# Interface edits in a minibinder against a WW domain-containing protein

The target is a WW domain-containing protein from Hyphomicrobiales.

Target sequence: MSGCAAALLVLSTIFPASLQGQSGAPVLRPNPADAINQPHKHAWDLFLAVNHPADLSQGRGIADPSKKIGDAGQVVWETWKLARTEVFLDPATKPETWETPPSNTAKIVDPPKSSVLVAELLKGKNGIGIQLDPGEPTNETRMNKPTFDFIRDNGLYSVEGQEEFMQAMLAAAQKMSFPLESIEVKASWRKFAVAEEKPEISGRYYTHRDENGVLWGLAALHILTKEVPNWFWTSFRQVDGPTPAFPQPDPVGRPAALNGTVWQNYELSGVESDFVDSMGRPNILSDPIIEGGFEHSSCISCHAHAAIRTKVDDVRDEMPFFFGVDGAGQGLTPIGPPGHDTSLPVADQTNMFVDANGDLQFFQQDFVFALRRANSRK

Starting binder sequence: SKTIAILKVLAILYNKAKDPEKLDQGLDLAAEVVKSKTKEEAVKYFRQIAEVQPDLKDDIEAVIKGYQ

In silico complex, binder last:
């Protein structure tokens, strides 16, 4: 065996250094498989995406690809349309487009949920509902572009628009179904006294300083997505706040990317995608701040009451919101309408929307309780 | 709080009041609780709801006890 050694000069081709991968902003895409099969991981993926720093100079809902979660500044969900002032403000006027820049005047504009529920349950008494003292606003509800466009383009920002949409859907034997990309966020804010503006108190929160110089900390966050038929529901809390009465285990845990950021002080309190758990028991998912007074409830069971009457001769007749009170008068639980077994929490939607003859009585609004914010043009 | 007490009474009415006319009267009185300016005034209206539908009295008194 003769080896012939030819000296071959191999020139190394020097490729340009690979472009340093930008820390890609998370992409908010439907993932029904993860919502069902890895719900806690999916909840954290949503949390990372909606709390990524925004680049509002590029428009609403745009993550800044040059930044990472925990960097200073406004976050993505805070640039979305505000339900009270940008969607349901004037029933006679089509909301401005998504591309219309945010107003700098409104953020924490929603009253506590208990006040909203009282107003809903008394709607129709003494005219167009009762003027409650709503208490100081502590809440903020926002929706992404697909959710907003669906409401805007279908006239759902008014009572009359919702009734017209219902009539068209009933004539076509179709249901209301929001786009799969639809996301809603509900936030509750803690107000800080000046004495609480300290690293060991307010410094543990994601914060907002309002136009009056008051500092607010994000206390609770719900992220709701349409990626599955009954939506995917997530509840997050700041850990210094009240402990949930009905916590769920989080087998995934807070992502390591949050270490050293303010978001390390937040935890996932639970998830749901159905009326019942794997044991067939009605789900409980609530936050002690957002759902104060009705913590023995779930997002799905409350939102299942987003419906309006099908009767042609009604001006408007929303499905009544039904609560039971537990045996000690301690908590409120969503229940089925009168004429059903009202001793049980809502465990499914069987017969919830039909009369005793099985005829459709209510047109379901796809769990979007925000549609009840709409006023009549009259 | 008053708001939570009202919400509990409304739940009792919608869940347990079987007579539509008595339910409607109870809702009118609950609207008066919303308008009330004092705890004593609110309790007065809560008790009037119980007078309209006496089967609800024990449930309503439990709410009043927690409100006071």
């Amino acid at each position: 065996m003769s080896g012939c050694a030819a000296a071959l000069l191999v020139l190394s081709t020097i490729f340009p250094a690979s472009l340093q991968g930008q820390s890609g902003a998370p992409v908010l895409r439907p993932n029904p498989a993860d919502a069902i099969n890895q719900p806690h991981k999916h909840a954290w993926d949503l949390f990372l995406a909606v709390n990524h720093p925004a680049d509002l100079s590029q428009g609403r809902g745009i993550a800044d690809p040059s930044k990472k979660i925990g960097d200073a500044g406004q976050v993505v969900w805070e640039t979305w349309k505000l339900a009270r002032t940008e969607v349901f403000l004037d029933p006679a006027t089509k909301p401005e487009t998504w591309e219309t820049p945010p107003s700098n005047t409104a953020k924490i504009v929603d009253p506590p949920k208990s006040s909203v529920l009282v107003a809903e349950l008394l709607k129709g008494k003494n005219g167009i509902g009762i003027q409650l003292d709503p208490g100081e606003p502590t809440n903020e509800t926002r929706m992404n572009k697909p959710t907003f466009d669906f409401i805007r383009d279908n006239g759902l920002y008014s009572v009359e628009g919702q009734e017209e949409f219902m009539q068209a859907m009933l004539a076509a034997a179709q249901k209301m179904s929001f786009p799969l990309e639809s996301i809603e966020v509900k936030a509750s804010w803690r107000k800080f006294a000046v004495a609480e503006e300290k690293p060991e108190i307010s410094g543990r929160y994601y914060t907002h300083r309002d136009e009056n110089g008051v500092l607010w900390g994000l206390a609770a966050l719900h992220i709701l997505t349409k990626e599955v038929p009954n939506w995917f529901w997530t509840s997050f809390r700041q850990v210094d706040g009240p402990t949930p009465a009905f916590p769920q285990p989080d087998p995934v845990g807070r992502p390591a990317a949050l270490n050293g950021t303010v978001w390390q002080n937040y935890e996932l309190s639970g998830v749901e995608s159905d009326f019942v758990d794997s044991m067939g028991r009605p789900n409980i998912l609530s936050d002690p701040i957002i759902e104060g007074g009705f913590e023995h409830s779930s997002c799905i069971s409350c939102h299942a009451h987003a419906a309006i009457r099908t009767k042609v001769d009604d001006v408007r007749d929303e499905m009544p919101f039904f609560f039971g009170v537990d045996g000690a008068g301690q908590g409120l639980t969503p229940i089925g309408p009168p004429g059903h077994d009202t001793s049980l929490p809502v465990a499914d939607q069987t017969n919830m929307f039909v009369d005793a003859n099985g005829d459709l009585q209510f047109f379901q609004q796809d769990f979007v309780f925000a549609l009840r914010r709409a006023n009549s043009r009259k | 709080s008053k708001t939570i007490a009202i919400l509990k009474v409304l739940a009792i009415l919608y869940n347990k009041a079987k007579d539509p006319e008595k339910l409607d009267q109870g809702l009118d009185l609950a609207a008066e609780v919303v308008k009330s300016k004092t705890k004593e005034e609110a309790v007065k209206y809560f008790r009037q709801i119980a007078e309209v539908q006496p089967d609800l009295k024990d449930d309503i008194e439990a709410v009043i006890k927690g409100y006071q």

All complexes are predicted, and every effect on binding is computed from them rather than measured.

## L7F/N15Q/K35N

The L7F/N15Q/K35N mutant underperforms the starting design in silico. In binder helix 1, Phe7 keeps most of the leucine's hydrophobic partners and adds target Leu121, Phe294 and Phe323. Gln15 forms hydrogen bonds that the asparagine lacked, to target Thr342 and the Val325 backbone, while Asn35 in helix 2 only grazes the target. These added contacts do not explain the decline, and the edits are dropped.

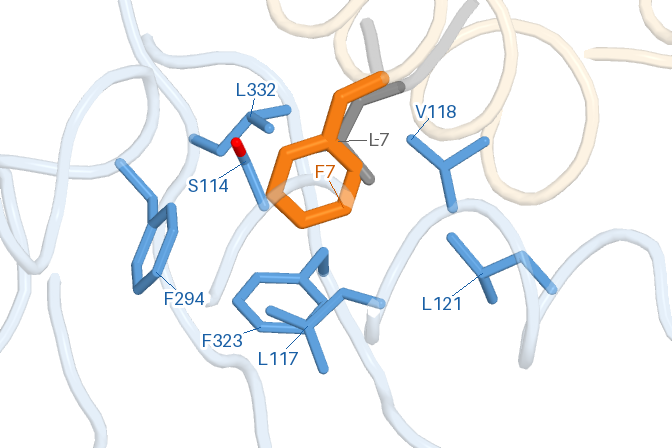
L7F among target residues including Leu117, Val118, Phe294 and Phe323, with the old side chain gray, the new one orange and target residues blue. Only one of the repeated predictions is pictured each time, with dashes for its possible hydrogen bonds; the discussion ignores those that don't recur across predictions.

## L10M/A31K

L10M/A31K is predicted to be severely damaging. Originally, binder Leu10 rests on Val118, Leu121 and Leu122 of a target helix, and Ala31 in helix 2 meets target Ile130. The mutant cannot be placed reliably, so its contacts are unknown. A long, charged lysine may suit Ile130 poorly, but methionine could also loosen the fit at position 10.

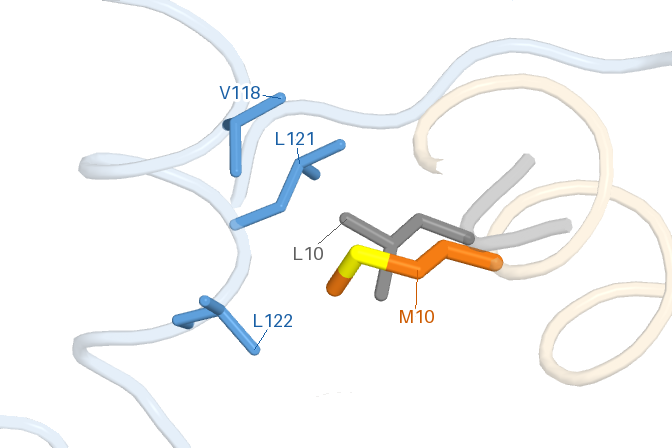
L10M beside target Val118, Leu121 and Leu122.

## T3V/I4L

T3V/I4L is predicted to be tolerated, with no clear gain or loss. Binder Val3 lies against target Ser114 and Ser115 just as the similarly shaped threonine does, suggesting that the hydroxyl is dispensable. Leu4 settles against target Gly293, which isoleucine only brushes. The starting sequence remains the best design so far.

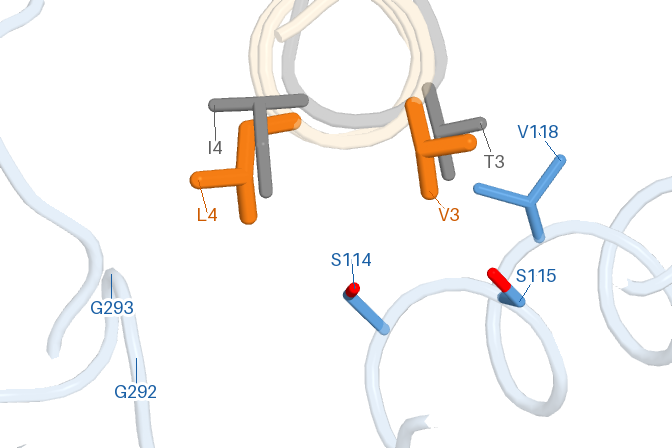
T3V and I4L with target Ser114, Ser115, Val118, Gly292 and Gly293.

## T3Q/A31F

T3Q/A31F is expected to reduce affinity. Binder Gln3 keeps both target serines, and Phe31 extends the alanine's contact with target Ile130 to Leu122 and Ile128. An aromatic ring seems chemically suited to this nonpolar patch, so the contacts leave the loss unexplained.

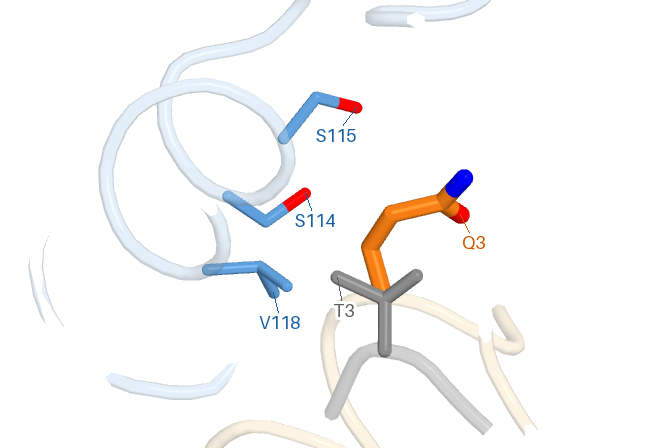
T3Q next to target Ser114, Ser115 and Val118.

## T3L/K8S

With T3L/K8S, the binder underperforms the starting design in silico. Leu3 retains target Ser115 but loses Ser114. In helix 1, Lys8 had lain along target Leu332 and hydrogen-bonded to the Gly329 backbone, whereas the short serine makes no lasting contact. Either loss could contribute.

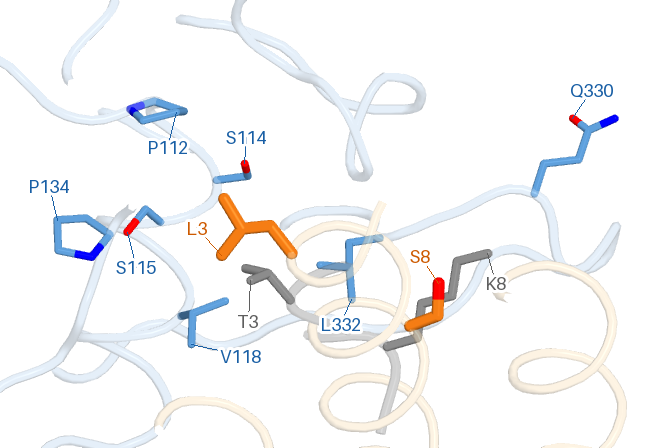
T3L and K8S with target residues including Ser114, Ser115, Gln330 and Leu332.

## K8D/N15L

K8D/N15L is expected to reduce affinity sharply, and no dependable binding mode emerges. Aspartate at binder position 8 can neither donate the lysine's hydrogen bond to target Gly329 nor offer a long aliphatic stem to Leu332. That is a plausible cause, but it cannot be separated from the replacement of binder Asn15, which lightly touches target Phe323, Ile335 and Thr342.

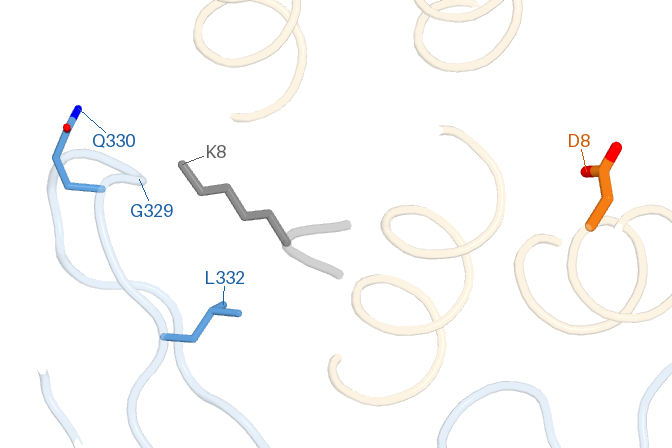
K8D, laid onto the earlier design's pose, near target Gly329, Gln330 and Leu332.

## I6T/K35N/I64V

I6T/K35N/I64V outperforms the starting design in silico and becomes the best design so far. Binder Thr6 preserves the isoleucine's contact with target Val118, and Asn35 meets target Ile130 where lysine had no stable partner. Position 64, in helix 4, stays off the interface, while the unedited Ile4 gains target Gly293. The new contacts may help, but K35N also appeared in the unfavorable L7F/N15Q/K35N, and no single edit can be credited.

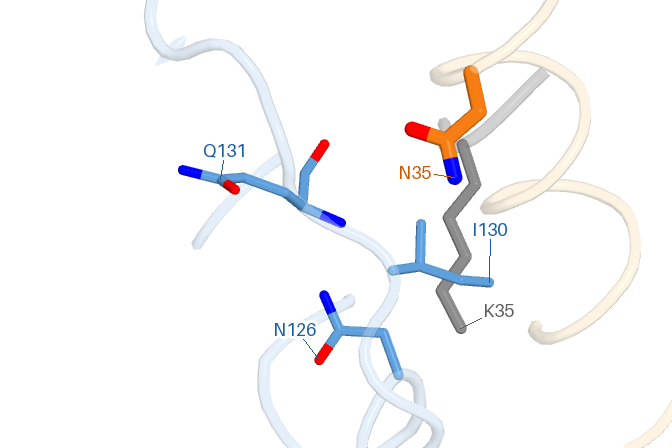
K35N near target Asn126, Ile130 and Gln131.

## D24T/L27I/A31L

For D24T/L27I/A31L, the prediction is a large drop in affinity from the best design so far. Binder Thr24 gives up the aspartate's salt bridge to target Lys125, and Ile27 keeps Lys125 but loses Leu122. Leu31 merely skims target Ile130, against which alanine had fitted, and binder Val34 parts from target Leu132. Helix 2 appears to sit less closely along its length, and the edits are discarded.

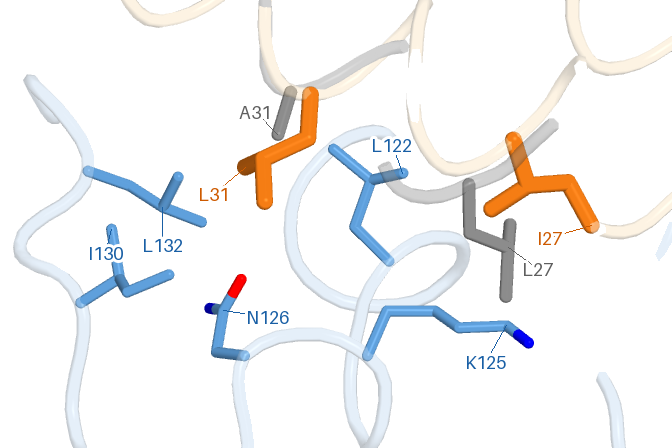
A31L and L27I with target Leu122, Lys125, Asn126, Ile130 and Leu132.

## L7M/K8R/A11H

The L7M/K8R/A11H mutant underperforms by a wide margin in silico. Binder Met7 retains the leucine's partners and adds target Gly293. His11 keeps the alanine's contact with target Phe323, reaches Val325 and Leu332, and hydrogen-bonds to the Gly331 backbone. Arg8, however, loses the lysine's hold on target Leu332 and the Gln330 backbone. That loss, or the cost of burying a polar ring among hydrophobic residues, may outweigh the gains.

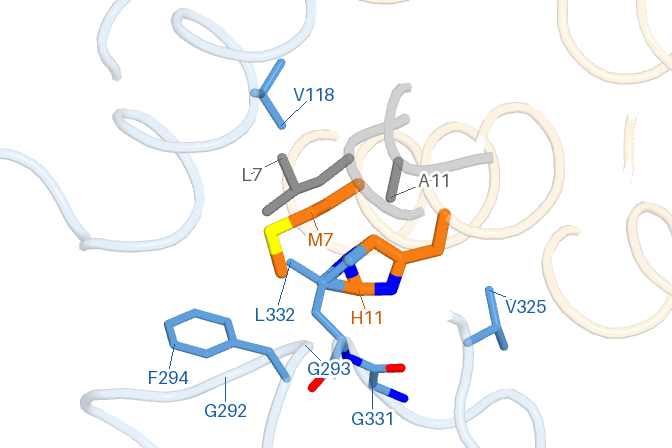
L7M and A11H among target residues including Val118, Phe294, Val325, Gly331 and Leu332.

## D28Y/N35K

D28Y/N35K is predicted to be advantageous, and both edits are carried forward. In binder helix 2, Asp28 had only a marginal contact with target Lys125, whereas tyrosine lies against Ile128 and Ile130, loop residues suited to a broad ring. The restored Lys35 meets target Leu132 in place of Ile130. Binder Tyr14 also gains a hydrogen bond to the target Asn126 backbone. Binder Asp24 loses its salt bridge and Ala31 its contact with target Ile130, so neither interaction seems essential.

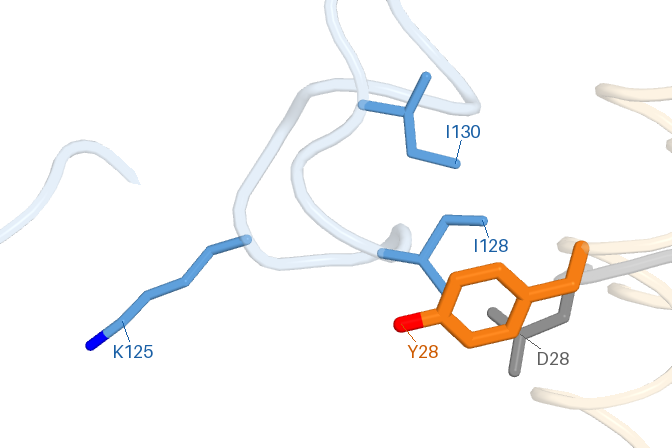
D28Y beside target Lys125, Ile128 and Ile130.

## T3F/A11S/K35N

T3F/A11S/K35N is expected to enhance affinity, making this mutant the best design so far. Binder Phe3 keeps target Ser114 and Ser115 and extends to Pro134 and Gly135, where proline offers a good surface for an aromatic ring. Asn35 trades the lysine's contact with target Leu132 for hydrogen bonds to the Gln131 and Asp133 backbones. Ser11 has less contact with target Phe323 than alanine had, and binder Lys8 and Tyr14 lose their bonds to target Gln330 and Asn126, respectively. Holding one target loop from both helices may more than compensate.

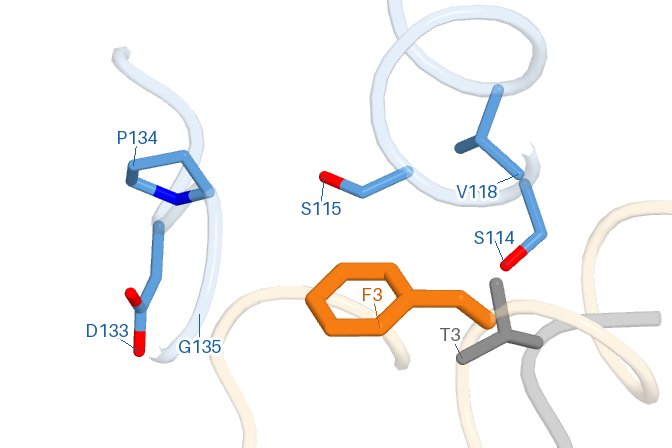
T3F with target residues including Ser114, Ser115, Pro134 and Gly135.

## K8R/L27S

K8R/L27S is predicted to be damaging. Binder Arg8 forms a salt bridge with target Glu295, replacing the lysine's now faint contacts. Ser27 touches target Lys125 instead of Leu122, and binder Leu10 loses target Val118. The new charge pair probably does not repay the lost hydrophobic contact.

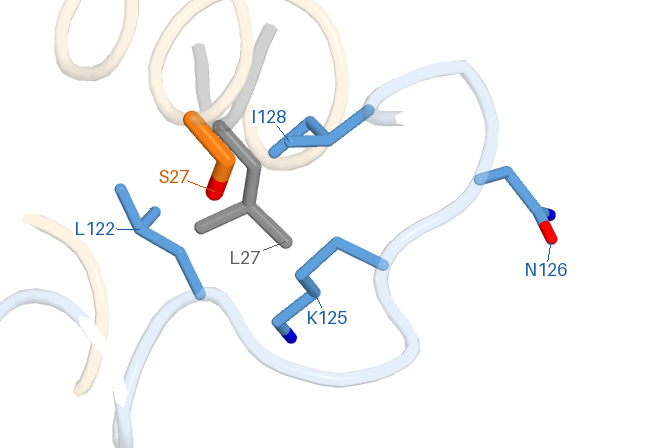
L27S near target Leu122, Lys125, Asn126 and Ile128.

## I4K/Y14R/Y28H

In silico, I4K/Y14R/Y28H underperforms the best design so far. Binder Lys4 adds target Gly293 to the existing Gly292 contact. Arg14 preserves the tyrosine's hydrogen bond to the target Leu121 backbone but loses Phe322, and His28 no longer holds target Ile130. Binder Asn15 also loses its bond to the target Phe323 backbone. The pattern suggests that the two tyrosines supply useful nonpolar surface, though neither is tested alone.

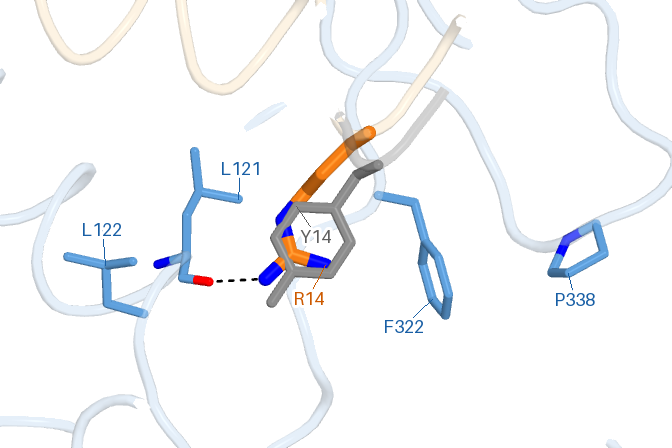
Y14R with target Leu121, Leu122, Phe322 and Pro338.

## F3S/N15I/V34L

F3S/N15I/V34L is expected to reduce affinity greatly. Binder Ser3 hydrogen-bonds to target Ser114 but gives up Pro134 and Gly135. Ile15, lacking the asparagine's amide, loses the bond to the target Phe323 backbone and the contact with Gly324. Leu34 keeps target Leu132 and exchanges Asp133 for Val118. The binder also shifts on the target, which further blurs each edit's role.

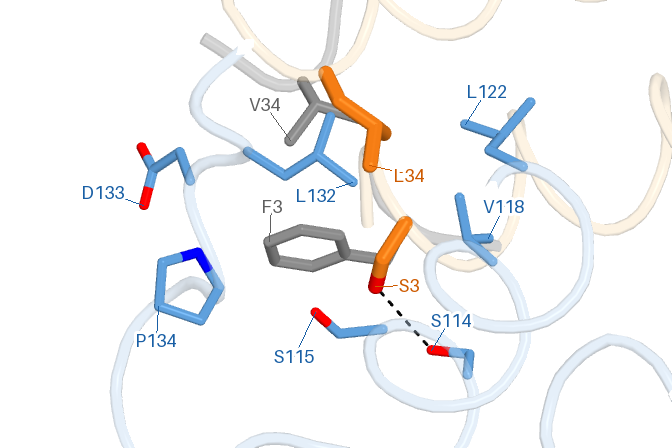
F3S and V34L with target residues including Ser114, Val118, Leu132 and Pro134.

## F3T/A30M/N35K

The F3T/A30M/N35K combination is predicted to be highly damaging. Binder Thr3 contacts only the two target serines, and Lys35 returns to target Leu132 without the asparagine's hydrogen bonds. Met30, like alanine, scarcely reaches target Leu122. Binder Tyr14 regains target Asn126, but this apparently cannot offset the weaker hold on the loop from Gln131 to Gly135.

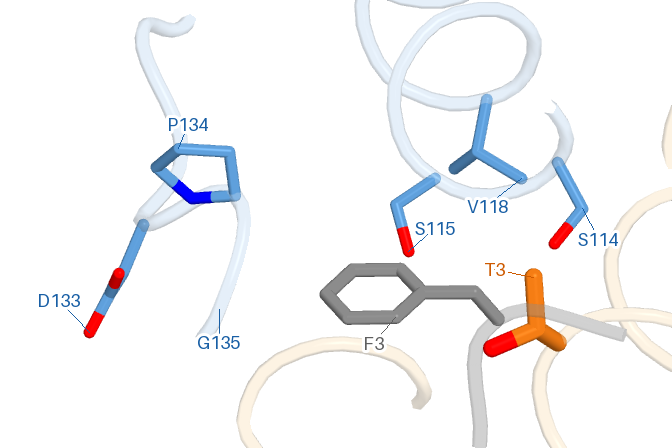
F3T beside target residues including Ser114, Ser115, Pro134 and Gly135.

## The final design and what the predictions favor

The best design overall comes from the T3F/A11S/K35N mutant. It carries T3F/I6T/A11S/D28Y/K35N/I64V relative to the starting design, which it far outperforms in silico, and its interface is modelled with confidence.

Final binder sequence: SKFIATLKVLSILYNKAKDPEKLDQGLYLAAEVVNSKTKEEAVKYFRQIAEVQPDLKDDIEAVVKGYQ

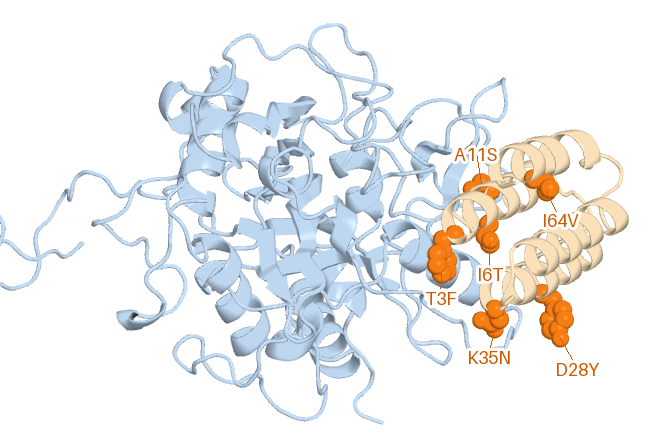
The final complex, with the target pale blue, the binder pale orange and side chains that differ from the start as orange spheres.

The predictions favor a hydrophobic center in which binder Leu7, Leu10 and Leu27 together cover target Leu117, Val118, Leu121 and Leu122, with Leu7 also reaching Phe294, Phe323 and Leu332. Around it they favor aromatic side chains: Phe3 against target Pro134 and Gly135, Tyr14 against Leu121 and Phe322, and Tyr28 against Ile130. Smaller residues suffice at Thr6, beside target Val118, and Val34, beside Leu132 and Asp133. Short amides suit the target's accessible backbone, with binder Asn15 bonding to Phe323 and Asn35 to Gln131 and Asp133, although the preference at 35 may depend on the accompanying edits.

Because edits always came in groups, the warnings for single positions are inferences. The predictions disfavor removing the binder's aromatic anchors, replacing its central leucines, Lys8 or Asn15, and placing bulky residues at positions 11 or 31. Extra contacts or a new salt bridge do not by themselves ensure higher predicted affinity.